Designing a minibinder against a HEPN domain-containing protein

The target is a HEPN domain-containing protein from Pseudomonadota, or possibly one domain of it.

Target sequence: MSFNPVEFYQLASILFGQQKGAAQYSESFTRTVISRAYYSAFLVARNQSGINKSTKDVHQEVRDYFRSSGKAKIANQLDDLRTRRNDADYQIDKNLTSRDSGIALKLSESILKEFKSI

Starting binder sequence: MKNWPELLEMIWRQFREFAPDQPTRARLDFLAAGLILLRARGVPEKDVAALEEAYQEVKEELEKEQ

A model of the two together, with the target as the first chain:
């Protein structure tokens, strides 16, 4: 309980703003921003849903919860973010750029604002 | 963000909070990004040494997985 998941978004924002003109080493920043953006929004959403699991199934359960609760926009944005996070974490040969991390950061921002966490 | 000691602490907290289903490469990318950020902010090498050690440990783990 001492850890606030919004902190993931905060670091993602710092990393995104740091790398101007340094495209050669932006891959680790890009992938990290996407990963941190997803986990920030996901953990806030999980906490709001009352679901308290750490299994892989929990990602889908949280999306299903918000979809069935009349908040399909949040569920759709979480799904988009999860797909992007899967690319960043597992598709090591996929070309990801600051455009991808920027989109992920904006999706995370939208979700966090909807929950008034930022 | 404020000064680099708070940023270093944030990086350590988030490294410890990595989800167990994330791959070794994701942890390596995170540590690489954190080290680059801290060094860009002028953090002395003595103050990032433990984080560099963590980076090397994760790098070795990834190499064993190949």
């Amino acid at each position: 309980m001492s850890f606030n998941p919004v902190e993931f978004y905060q670091l993602a924002s710092i990393l995104f703003g740091q790398q101007k003109g340094a495209a050669q080493y932006s891959e680790s920043f890009t992938r990290t921003v996407i990963s941190r953006a997803y986990y920030s929004a996901f953990l806030v959403a999980r906490n709001q849903s009352g679901i308290n699991k750490s299994t892989k199934d929990v990602h889908q359960e949280v999306r299903d919860y918000f979809r069935s609760s009349g908040k399909a926009k949040i569920a759709n944005q979480l799904d988009d973010l999860r797909t992007r996070r899967n690319d960043a974490d597992y598709q090591i040969d996929k070309n990801l750029t600051s455009r991808d991390s920027g989109i992920a950061l904006k999706l995370s921002e939208s979700i966090l604002k909807e929950f008034k966490s930022i | 963000m404020k000064n680099w000691p708070e940023l270093l602490e944030m990086i350590w907290r988030q490294f410890r909070e990595f989800a167990p289903d994330q791959p070794t490469r994701a942890r390596l990318d995170f540590l690489a990004a954190g080290l680059i950020l801290l060094r860009a902010r002028g953090v002395p090498e003595k103050d990032v040494a433990a984080l560099e050690e963590a980076y090397q440990e994760v790098k070795e783990e990834l190499e064993k997985e190949q």

All structures and effects on binding are computed, so they are plausible estimates rather than measurements.

Round 1. Given Q14H/P23S/A33L, the variant is expected to fall far short of the starting design in binding the target. Originally, Q14 in the binder's first helix lies against target F3, E7, F8 and L11 and hydrogen-bonds to the E7 backbone. Binder P23, in the loop, rests on target D89 and Y90, while A33, in the binder's second helix, meets target L15, F29 and T32. The variant cannot be placed reliably on the target, so no single swap can be blamed. The starting design remains the current lead.

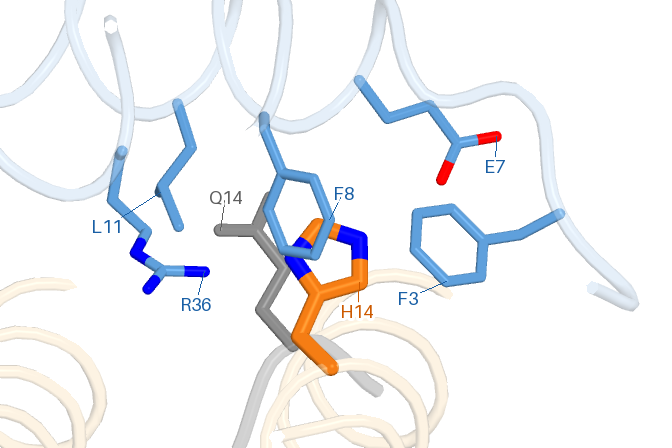
Q14H, with the old side chain in gray, the new one in orange, and target F3, E7, F8, L11 and R36 in blue. These views use one predicted model apiece and draw its polar contacts as dashes; only those that persist from model to model count as bonds in the text.

Round 2. Predicted binding to the target, given A33V, rises. Valine keeps alanine's contacts with target L15, F29 and T32 and also reaches S28. Its extra methyl groups probably fill this largely nonpolar site better, outweighing the loss of hydrogen bonds from the binder's D29 backbone to target T32 and from binder R41 to target Q18. This variant becomes the current lead.

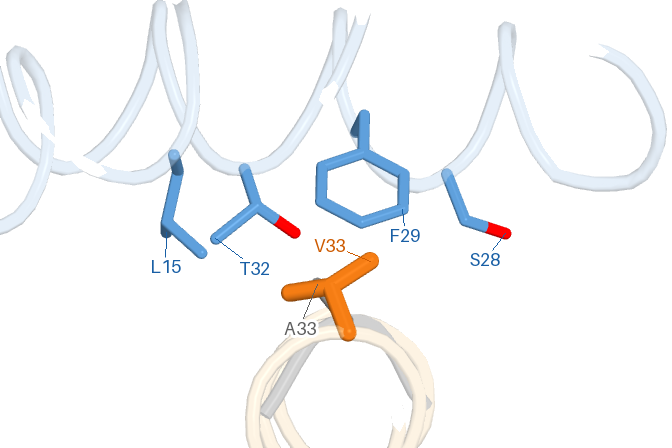
A33V among target L15, S28, F29 and T32.

Round 3. The expected effect of P23R on affinity is strongly detrimental. Arginine still touches target Y90 and trades proline's packing on target D89 for a hydrogen bond to its backbone. Elsewhere, binder I11, F30 and L37 lose their packing against target L11, T32 and L15, respectively. Proline's rigid ring may hold the loop in a shape that seats both helices. P23 stays.

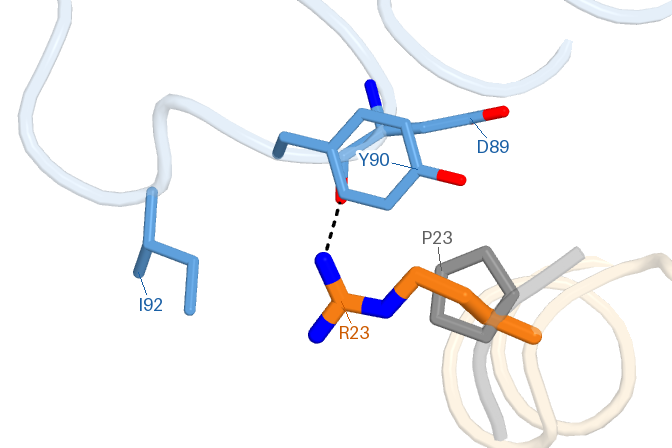
P23R beside target D89, Y90 and I92.

Round 4. According to the structural model, F18D decreases binding to the target. F18 in the binder's loop lies against target R36, and aspartate replaces that contact with a salt bridge. However, binder I11 leaves target L11, binder Q22 leaves target Y39, and binder R25 approaches the similarly positive target R31. The new charge pair apparently cannot replace the ring's broad packing surface, and the swap is dropped.

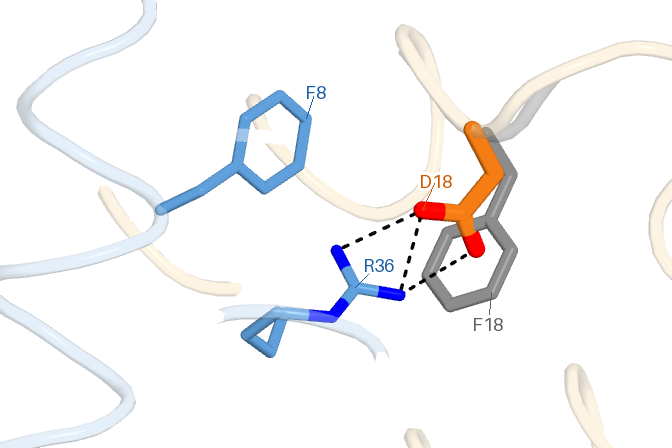
F18D near target F8 and R36.

Round 5. Given E17D, the variant is expected to roughly equal the current lead in binding the target. E17, in the binder's first helix, touches target F3, whereas the shorter aspartate makes no consistent contact. That contact therefore seems to contribute little. The current lead keeps E17.

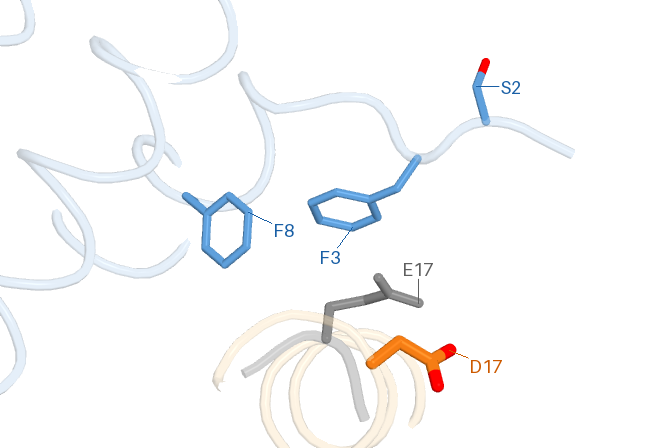
E17D with target S2, F3 and F8.

Round 6. Modelled binding, given E17M/F18W/F30W, drops sharply. Beforehand, binder E17 touches target F3, binder F18 meets target R36, and F30 in the binder's second helix sits against target L11, T32 and R36. No dependable binding arrangement emerges for the variant. Two tryptophans near the same arginine could crowd the interface, but the swaps are not tested separately. None is kept.

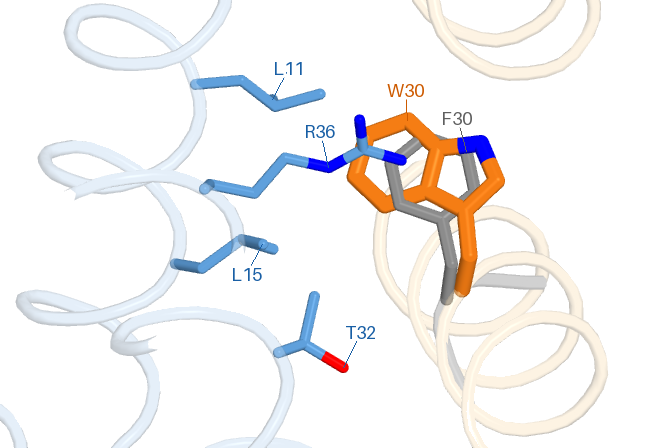
F30W among target L11, L15, T32 and R36.

Round 7. The predicted effect of L7K/E17L/L37Y on affinity is severely detrimental. In the current lead, first-helix L7 only grazes target L11 and I14, binder E17 meets target F3, and second-helix L37 lies against target I14, L15 and Q18. A charge and a bulkier ring may both suit this mostly aliphatic patch poorly, though the variant's placement is too uncertain to show it. The current lead stands.

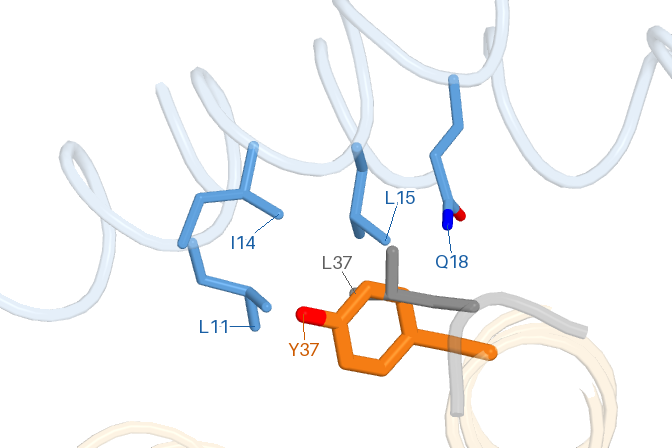
L37Y beside target L11, I14, L15 and Q18.

Round 8. According to the structural model, E17N/Q22E/I36V increases binding to the target. In the binder's loop, Q22 hydrogen-bonds to target S35 and R36; E22 instead forms a salt bridge with R36, while still touching target Y39. Binder N17 retains the contact with target F3, and second-helix V36 those with target Y25 and F29. Binder D21 gains a hydrogen bond to target H59, though binder I11 leaves target L11. Pairing a negative charge with the arginine at the same side-chain length is a plausible source of the gain, but its share is not isolated. All three swaps carry forward.

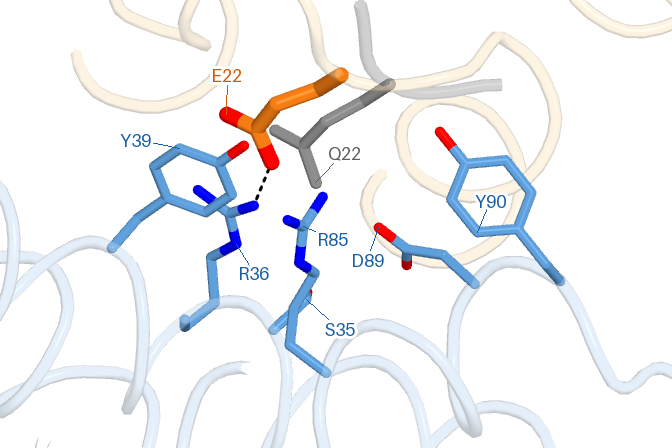
Q22E with target S35, R36, Y39, R85, D89 and Y90.

Round 9. Given Q14R/D21A/E22D, the variant is expected to bind far more weakly than the current lead. Alanine removes the carboxylate of binder D21, a loop residue that hydrogen-bonds to target Y39 and H59 and touches K56. Aspartate shortens the side chain that reaches target R36, and arginine brings bulk and charge to the site beside target F3, F8 and L11. Any of these could hurt, and without a trustworthy model of the complex the cause stays open. All are discarded.

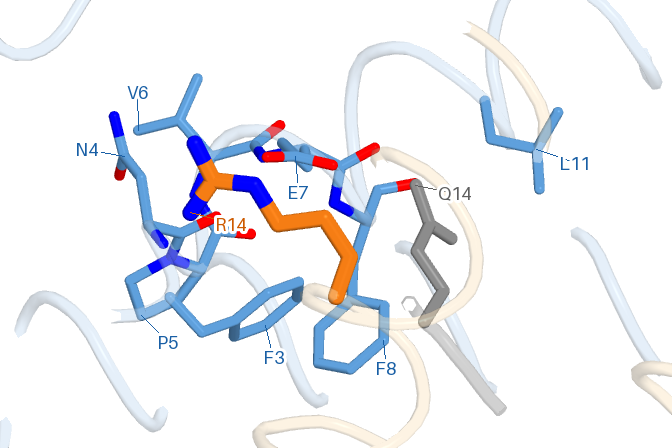
Q14R, with the variant laid onto the earlier design's pose, near target F3, E7, F8 and L11.

Round 10. Computed binding, given Q14N/D29H/A32T, rises. Binder N14 keeps target F8 and L11 but gives up glutamine's contacts with F3 and E7. In the binder's second helix, H29 preserves aspartate's packing and hydrogen bond with target S28, adds packing on target E27 and R31, and bonds through its backbone to target T32. Binder T32 reaches target Y25 and S28, where alanine has no lasting contact. Binder I11 regains target L11 and the binder's F30 backbone bonds to target T32, while binder L37 loses target I14. Broader contact along the second helix may explain the gain, although credit belongs to the set. This becomes the current lead.

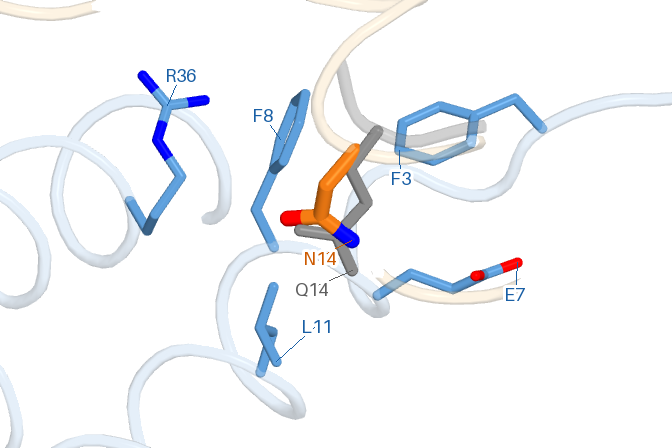
Q14N with target F3, E7, F8, L11 and R36.

Round 11. The effect of A26W on affinity is predicted to be highly detrimental. A26, in the binder's second helix, scarcely reaches target D89, whereas tryptophan contacts target S35, Y39, R85 and D89. Meanwhile, binder R25 leaves target I92, and target T32 loses both its packing with binder V33 and its hydrogen bond to the binder's F30 backbone. The large ring probably wedges the helix out of position. A26 stays.

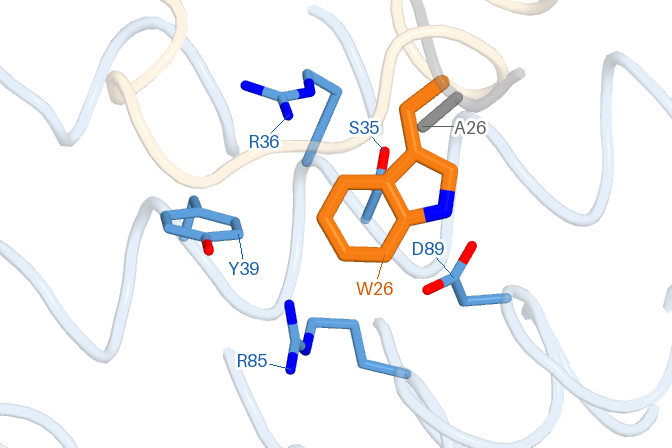
A26W among target S35, R36, Y39, R85 and D89.

Round 12. According to the structural model, V33F greatly decreases binding to the target. Phenylalanine still meets target L15, F29 and T32 but loses S28. Binder H29 also leaves target E27, although binder E22 gains a hydrogen bond to target S35. The site seems to have room for valine and little more, which also fits the leucine-containing variant of round 1. V33 is retained.

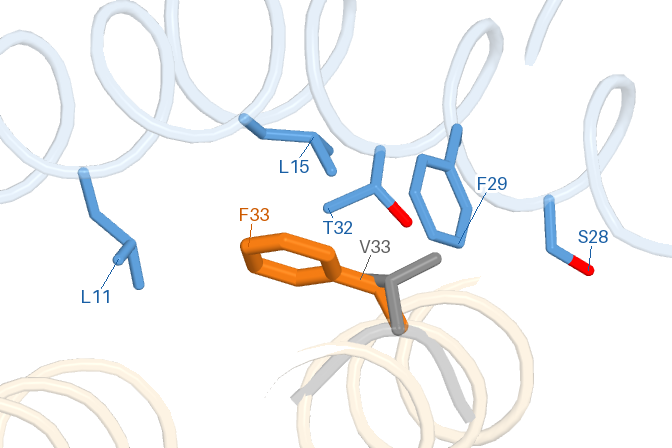
V33F among target L11, L15, S28, F29 and T32.

Round 13. Given A19L/E22M/H29D, the variant is expected to fall far below the current lead in binding. L19 in the binder's loop touches target Y39, as alanine does. Binder M22 also keeps Y39 but cannot form the salt bridge with target R36, and binder D29 holds only target S28, giving up E27, R31 and T32. Elsewhere, binder L37 gains target I14 and L15, but other contacts go, including the bond from the binder's F30 backbone to target T32. Losing the salt bridge and histidine's reach probably matters, in unknown proportions. The current lead is unchanged.

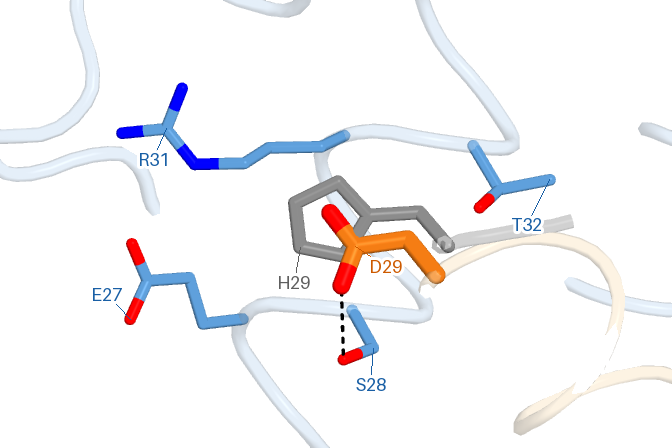
H29D beside target E27, S28, R31 and T32.

Round 14. Predicted binding, given M1E, stays about level. Methionine at the binder's N-terminus only brushes target I14, and glutamate makes no persistent contact, so there appears to be little at stake here. M1 is kept.

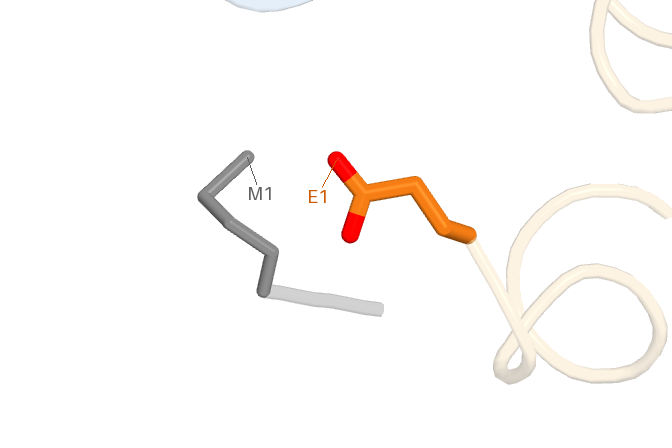
M1E, with the old binder laid onto the new pose and no target residue close enough to draw.

Round 15. The modelled effect of M10Y/E22W/T32L on affinity is strongly detrimental. In the binder's first helix, Y10 keeps methionine's contacts with target Q10, L11 and I14, adds E7, and hydrogen-bonds to Q10 and the E7 backbone. However, binder W22 merely rests against target R36, without the salt bridge or the Y39 contact, and binder L32 keeps target Y25 but loses S28. Hydrogen bonds from binder D21 to target Y39 and from the binder's F30 backbone to target T32 also disappear. Disruption around the loop may outweigh anything tyrosine adds. No swap carries forward.

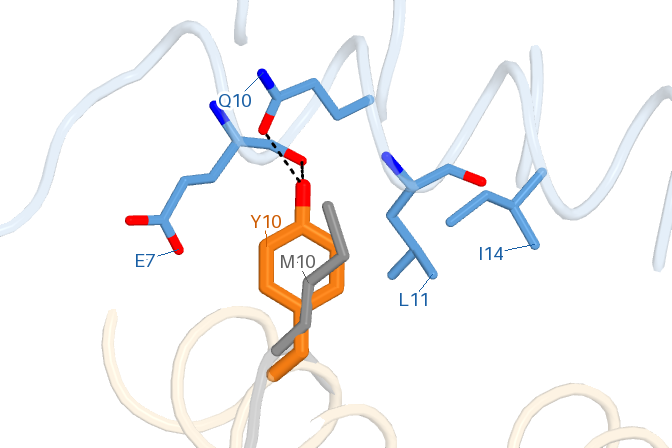
M10Y beside target E7, Q10, L11 and I14.

Round 16. According to the structural model, A19E leaves binding to the target essentially unaffected. Glutamate keeps alanine's contact with target Y39, adds target L43 and forms a salt bridge with target R46. These contacts do not explain the level result, though the cost of stripping water from the charges may offset them. The current lead keeps A19.

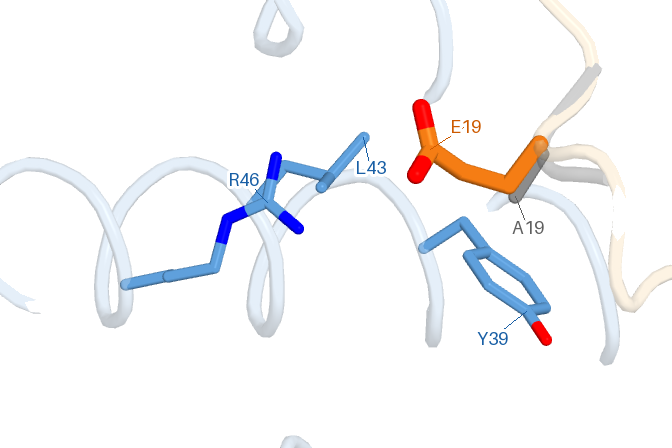
A19E with target Y39, L43 and R46.

The best design overall comes from round 10. It carries Q14N/E17N/Q22E/D29H/A32T/A33V/I36V, has a confidently modelled interface, and is predicted to bind far better than the starting design.

Final binder sequence: MKNWPELLEMIWRNFRNFAPDEPTRARLHFLTVGLVLLRARGVPEKDVAALEEAYQEVKEELEKEQ

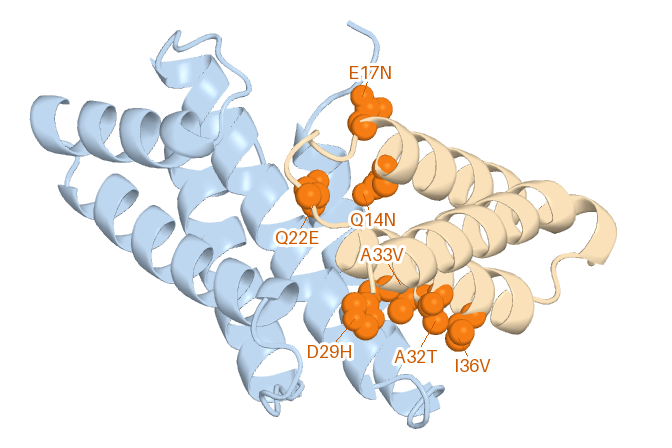
The whole final complex, with the target in pale blue, the binder in pale orange, and side chains that differ from the start as orange spheres.

The predictions favor a binder whose two helices fit closely against the target through modestly sized side chains. On the first helix, M10, I11 and N14 cover the nonpolar patch around target F8 and L11, while binder R13 pairs with target E7. On the second, the clearest preference is for a small, branched hydrophobic residue, valine, at position 33 against target L15 and F29. Around it, binder F30 and V36 supply nonpolar packing, and polar H29 and T32, favored as part of a set, cover the surface around target S28.

In the binder's loop, the predictions favor proline at 23 against target D89 and Y90, and phenylalanine over aspartate at 18 against target R36. Combined swaps also point to acidic residues, with glutamate at 22 for target R36 and aspartate at 21 for target Y39 and H59. The single acidic swaps at binder positions 1, 17 and 19 make little predicted difference. The changes to avoid are large aromatic rings at 26 or 33, loss of the loop's proline or phenylalanine, and, less certainly, loss of its acidic residues or added bulk at 14, 30 or 37.